Biochemist: The target is a winged helix-turn-helix transcriptional regulator from Alphaproteobacteria, or one domain of it: MSDSPPPPDDLFSVLTEIGIIHQLSSTAFERVLPDDMRLSHFTLLHHLARLGGGWSPARLASALQVTKGAITNTVKRMEAKGYVCVEPAPDDGRSKQVSLTPAGLARRNEALMMAVPALAPIAENISADEAAAALPFLTKLRTVFDKARD

The starting minibinder is: DKEKKEKRFLKLLDAAFKEMRPVNEDERKEFRIIRNIAKKFLKEVKSGNSEELMEKYAKEFKKEYGGEDENAKEAFKLLLAVLKSIISFLK

This is the structural model for those sequences.
Amino acid sequence: MSDSPPPPDDLFSVLTEIGIIHQLSSTAFERVLPDDMRLSHFTLLHHLARLGGGWSPARLASALQVTKGAITNTVKRMEAKGYVCVEPAPDDGRSKQVSLTPAGLARRNEALMMAVPALAPIAENISADEAAAALPFLTKLRTVFDKARD
Amino acid sequence: DKEKKEKRFLKLLDAAFKEMRPVNEDERKEFRIIRNIAKKFLKEVKSGNSEELMEKYAKEFKKEYGGEDENAKEAFKLLLAVLKSIISFLK
């Protein structure tokens, strides 16, 4: 143990900054998303691309911190566009699983490319060293919050 | 200057490809082909020639990537997104 706990006001300030940055980045990203894509749509496709298929709507709602109604609507929209596939689970035909299609993967990759011009001016103001130093701390903070919610 | 802008875009493109987390050699080959085309397109594109140049490099991509299956169609869409991103970046 090498460090004492942070002062409470520093922790509150960090959380405040994270919330403000989330709002600012979400607004900027939604502005550059493809015409027919909302941030909630991208979030689902990105999750499936990163973690693979086989997710029930209930597990997706929990993982993405949204209501089951919200995730059900997003999945239905993405299925209608051909970006996800909803099938009975392999060993349990009563439950559903959601997976990404090749079209959905391509659409998620397209959305990431649409963000590139928006990121360029921000990248001019942040050094590589600053970004690399921040990542371990942010990852640790996320892990602590994940464990606390059980 | 123009060379600095081109290098900046290619670094951002490489970061975006890394975030896409390619899982197999076909995806890595796709990204290499697209990156090579992006580099050429960056050097050649001007305000008056972007549509003609996109057609030129669309044909080159189809020749180099091969195939006409669903994966090829989706790879082509990613190429187009990259070329459009270049045009937007240069504005």
């Amino acid at each position: 143990m090498s460090d004492s706990p942070p002062p409470p006001d520093d922790l509150f300030s960090v959380l405040t900054e994270i919330g403000i940055i989330h709002q600012l980045s979400s607004t900027a990203f939604e502005r550059v998303l493809p015409d027919d894509m909302r941030l909630s749509h991208f979030t689902l496709l990105h999750h499936l691309a990163r973690l693979g298929g086989g997710w029930s709507p209930a597990r997706l709602a929990s993982a993405l911190q949204v209501t089951k109604g919200a995730i059900t609507n997003t999945v239905k929209r993405m299925e209608a566009k051909g970006y996800v596939c909803v099938e009975p689970a392999p060993d349990d035909g009563r439950s559903k699983q959601v997976s990404l299609t090749p079209a959905g993967l391509a659409r998620r990759n397209e959305a990431l490319m649409m963000a590139v011009p928006a990121l360029a001016p921000i990248a001019e103001n942040i050094s590589a060293d600053e970004a690399a130093a921040a990542l371990p701390f942010l990852t640790k903070l996320r892990t602590v919050f994940d464990k606390a919610r059980d | 200057d123009k060379e600095k802008k081109e290098k900046r875009f290619l670094k951002l493109l490489d970061a975006a490809f890394k975030e896409m987390r390619p899982v197999n050699e076909d995806e890595r080959k796709e990204f290499r082909i697209i990156r090579n085309i992006a580099k050429k397109f960056l050097k050649e594109v001007k305000s008056g020639n972007s549509e003609e140049l996109m057609e030129k490099y669309a044909k080159e991509f189809k020749k180099e990537y091969g195939g006409e299956d669903e994966n090829a169609k989706e790879a082509f869409k990613l190429l187009l997104a990259v070329l459009k991103s270049i045009i937007s970046f240069l504005k």

Where do they meet?

Structural biologist: Binder helices 1 and 4 lie against a helical patch of the target, including nonpolar L112, M113, V116, P117 and A120, along with H46, R108 and E124. Every structure and outcome here is computed, and none comes from an assay.

Biochemist: Binder E19 hydrogen-bonds to the target's H46 and, through backbone, R108, and touches L112; binder L78 rests on N109. Would E19->F/L78->A be predicted to help or hurt?

Structural biologist: Hurt, badly. No reliable binding pose emerges. Phenylalanine cannot make the side-chain hydrogen bond and alanine offers less surface, so either could be responsible.

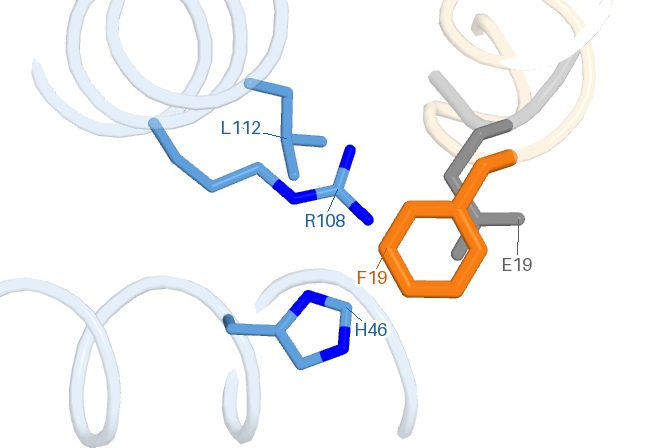
E19->F beside target H46, R108 and L112, with the old side chain gray, the new one orange and target residues blue. These views use one predicted model apiece and draw its polar contacts as dashes; only those that persist from model to model count as bonds in the text.

Biochemist: Binder F17 has no stable contact, while M20 lies against the target's N109, L112 and M113. Is predicted binding better after F17->Y/M20->F?

Structural biologist: No, much worse, and the binder cannot be placed with confidence. A rigid ring may fit poorly where flexible methionine sits, though F17->Y could contribute.

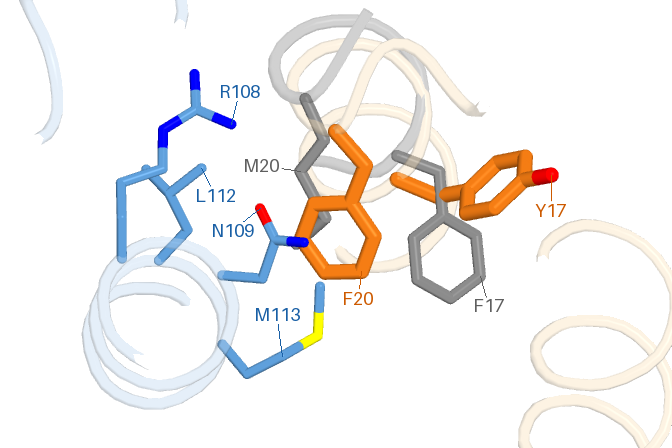
F17->Y/M20->F with target R108, N109, L112 and M113.

Biochemist: Binder F9 and L12 both touch the target's V116, and L12 also meets A120. Tell me whether F9->V/L12->V models better or worse than the working design.

Structural biologist: Worse. V12 keeps those partners and adds P117, but V9 loses steady contact and binder S88 leaves P117. Shorter side chains probably cover this nonpolar stretch less well.

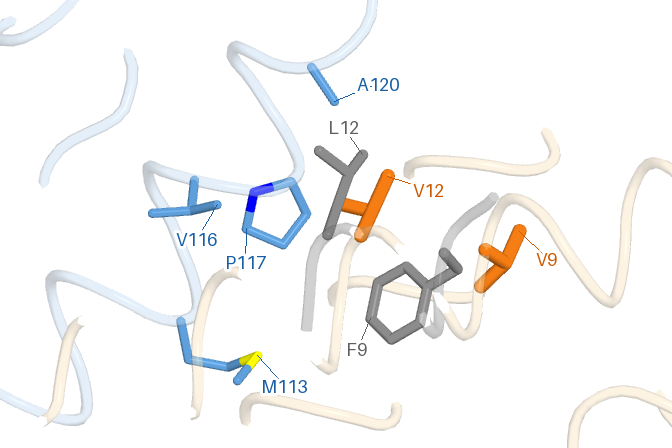
F9->V/L12->V with target M113, V116, P117 and A120.

Biochemist: Back to binder E19, on the target's H46, and M20, on L112 and M113. Rate the prediction for E19->Q/M20->Q: helps, hurts or neutral?

Structural biologist: Hurts. Q19 keeps the backbone bond to R108 but loses H46 and L112, and Q20 only grazes the target. The acid, the methionine's nonpolar packing, or both seem to matter.

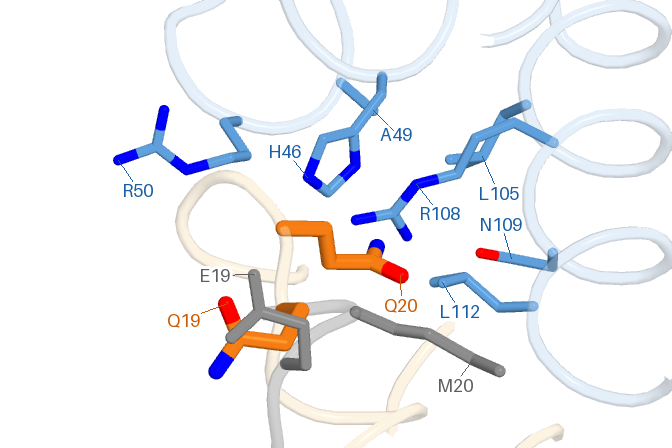
E19->Q/M20->Q with target residues including H46, R108, N109 and L112.

Biochemist: Binder L78 touches the target's N109, and S88 touches P117. Is L78->M/S88->N expected to be favourable?

Structural biologist: No, unfavourable. Both contacts survive, binder M78, A16 and F17 reach M113, and E19 forms a salt bridge with R108. Those gains leave the decline unexplained.

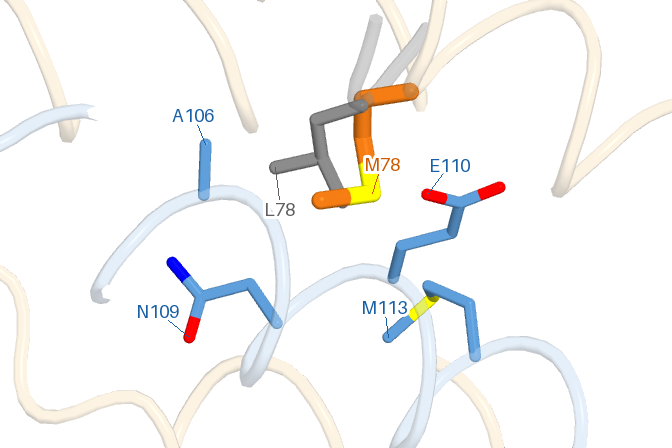
L78->M with target A106, N109, E110 and M113.

Biochemist: Binder M20 sits on the target's L112 and M113, and loop residue R21 is near the like-charged R50. Would M20->Q/R21->W help or hurt in the model?

Structural biologist: Hurt, severely, leaving no dependable pose. Any relief of repulsion is presumably outweighed by the loss of methionine or the bulk of tryptophan.

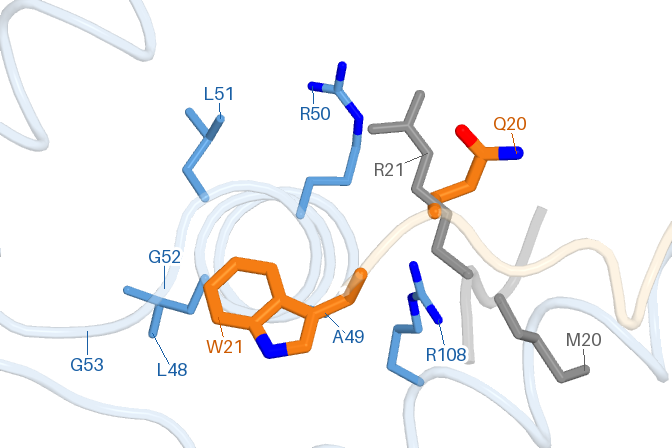
M20->Q/R21->W laid onto the earlier design's pose, with target residues including A49, R50 and R108.

Biochemist: Binder V82 presses against the target's M113. Is computed binding better after V82->I?

Structural biologist: No, it's worse. I82 still touches M113, and binder L78 joins it. Space may be too tight for an extra carbon.

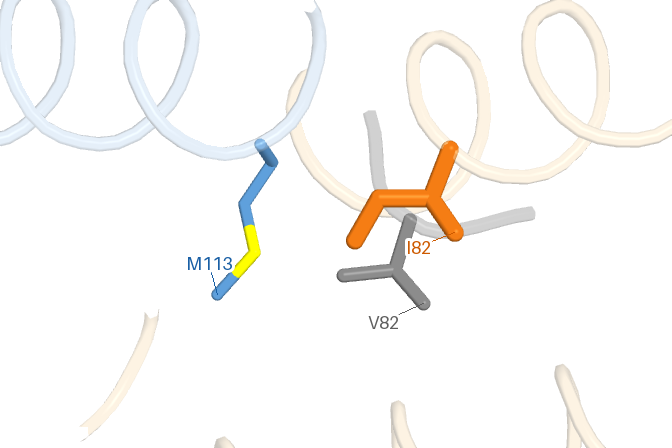
V82->I against target M113.

Biochemist: Binder F9 covers the target's V116, and V82 meets M113. Does F9->I/V82->E leave predicted binding better or worse?

Structural biologist: Far worse, with no trustworthy placement. Burying a charge against methionine is probably costly, though losing the ring at 9 may also count.

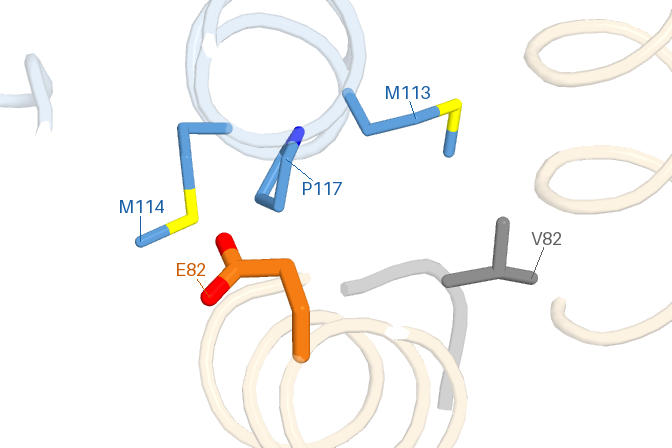
V82->E laid onto the earlier design's pose, with target M113, M114 and P117.

Biochemist: Binder A81 touches the target's E110. How does the model rate A81->G?

Structural biologist: It hurts. G81 makes no lasting contact. The methyl group likely supplies useful packing, and glycine may also loosen helix 4.

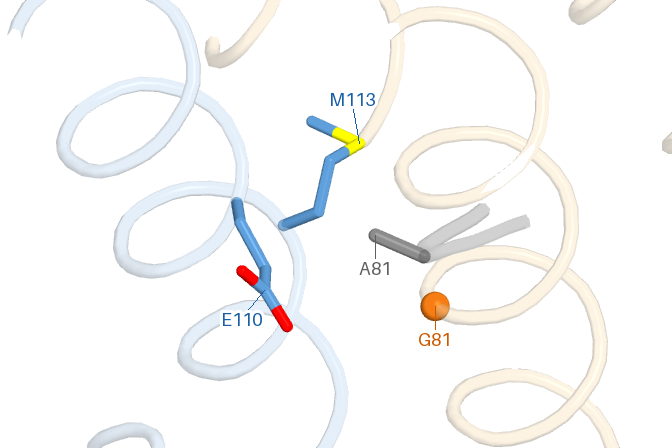
A81->G with target E110 and M113.

Biochemist: Binder S85 hydrogen-bonds to the backbone of target M113 and touches P117, while M20 meets M113 from helix 1. Is M20->F/S85->N a favourable change, as predicted?

Structural biologist: No, strongly unfavourable. The pose becomes uncertain. Both replacements are bulkier, so either may crowd M113.

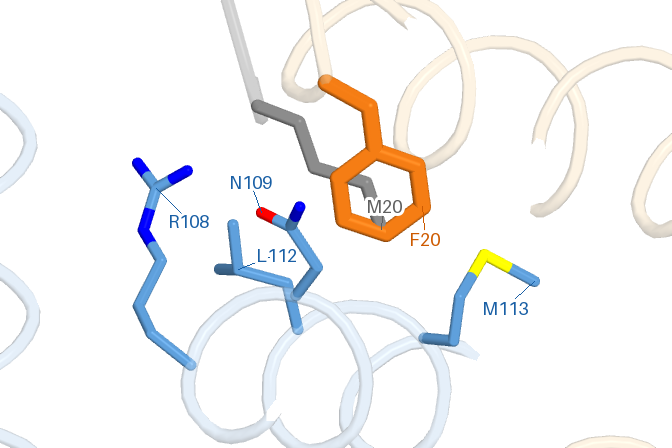
M20->F with target R108, N109, L112 and M113.

Biochemist: The working design is still the starting one. Its L13 touches the target's M113, and its S50, in helix 3, has no steady contact. Would L13->M/S50->T be expected to help or hurt?

Structural biologist: Help, so both mutations enter the working design. M13 stays on M113, which binder F17 and L78 now touch too. Flexible methionine may let its neighbours settle closer. T50 makes no steady contact, but an indirect effect remains possible.

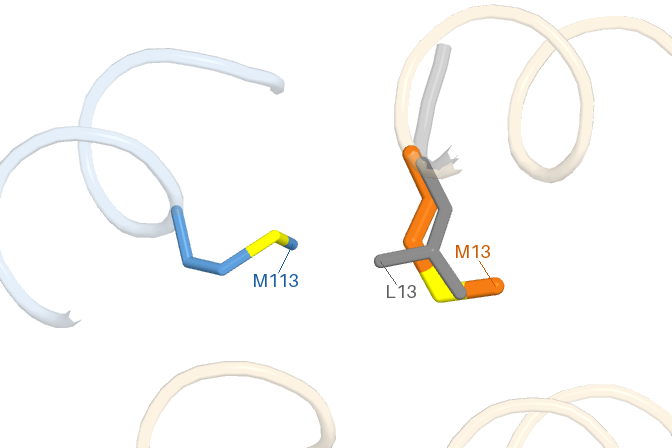
L13->M against target M113.

Biochemist: Binder R8 forms a salt bridge with the target's E124, and E74 touches A106. Is modelled binding better after R8->E/E74->Y?

Structural biologist: Better, yes, and both are carried forward. Y74 spreads across the target's P102, A103 and A106. Binder L12 trades A120 for L119, and M20 loses its backbone bond to R108. E8 sits near the like-charged E124, so I suspect the tyrosine's packing drives the gain, but neither mutation appears alone.

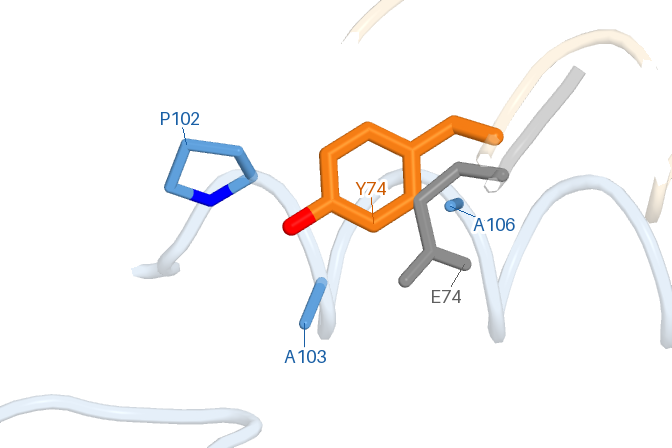
E74->Y with target P102, A103 and A106.

Biochemist: Binder V82 still rests on the target's M113. Tell me whether V82->A is predicted to bind better or worse than the working design.

Structural biologist: Better, and it is kept. A82 still touches M113. Binder F9 gains P117, L12 regains A120 while leaving V116, M20 recovers its bond to R108, and E8 is no longer close to E124. A smaller residue probably lets the helices seat better, consistent with isoleucine's earlier decline.

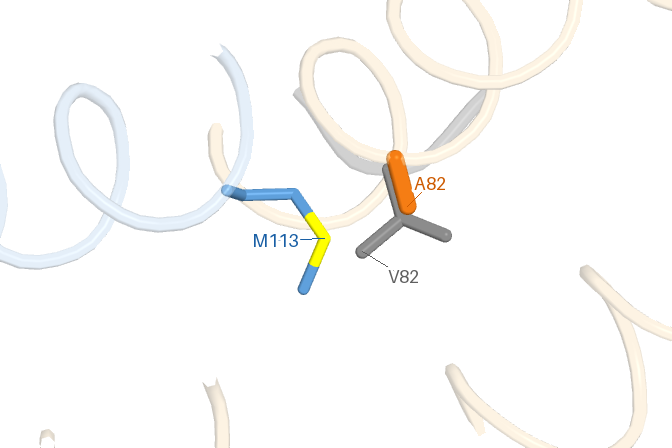
V82->A against target M113.

Biochemist: Binder R21 now touches the target's R50, and A81 meets E110 and M113. Rate R21->Y/A81->F as modelled: helps, hurts or neutral?

Structural biologist: Hurts, so the working design stays. F81 adds M114, but Y21 has no stable partner. The ring at 81 may be too large, or arginine's packing may be useful despite its charge.

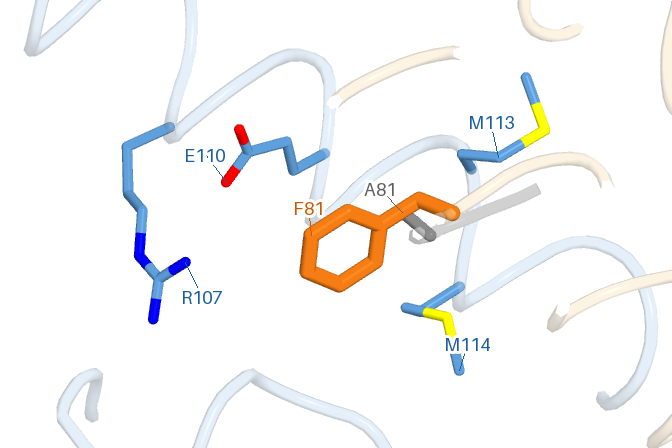
A81->F with target R107, E110, M113 and M114.

Biochemist: Binder E19 hydrogen-bonds to the target's H46, and S85 to the M113 backbone. Is E19->F/S85->F computed to be favourable?

Structural biologist: No, markedly unfavourable. F19 keeps R108 and L112, and F85 keeps P117, but both of those hydrogen bonds vanish. Binder F9 also loses V116, and L12 loses L119 and A123. The rings probably sacrifice polar anchors and displace helix 1.

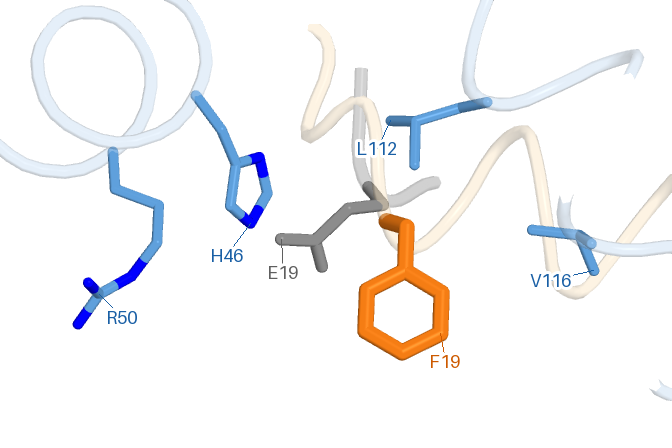
E19->F with target H46, R50, L112 and V116.

Biochemist: Which design is best overall?

Structural biologist: The one carrying R8->E/L13->M/S50->T/E74->Y/V82->A. It is predicted to bind far better than the start, with a confidently modelled interface: DKEKKEKEFLKLMDAAFKEMRPVNEDERKEFRIIRNIAKKFLKEVKSGNTEELMEKYAKEFKKEYGGEDENAKYAFKLLLAALKSIISFLK

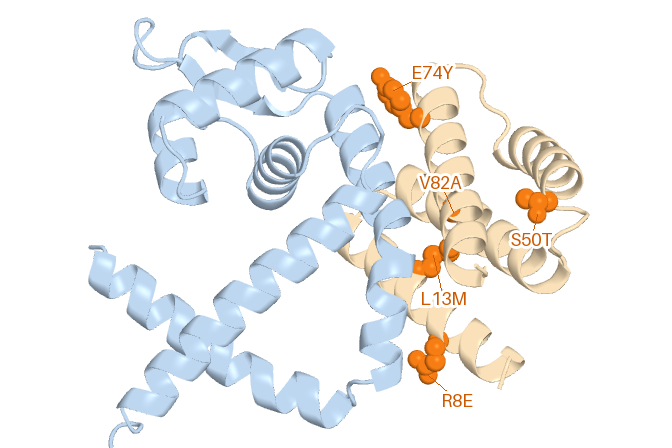
The final complex, with the target pale blue, the binder pale orange and side chains that differ from the start as orange spheres.

Biochemist: What does this target want from a binder?

Structural biologist: The predictions favour close nonpolar packing around the target's M113, from binder M13, F17, M20 and L78, with small alanines at 81 and 82. Binder F9, L12 and F89 cover the target's stretch from V116 to A123, and Y74 covers P102, A103 and A106. The polar anchors are binder E19, bonding to H46, and S85, bonding to the M113 backbone. The starting salt bridge to E124 appears dispensable.

The clearest things to avoid are isoleucine at binder position 82 and glycine at 81. Paired mutations also argue, less directly, against replacing E19 or M20, shortening F9 or L12, putting a charge at 82, and enlarging 81 or 85. Extra contacts alone do not guarantee better predicted binding.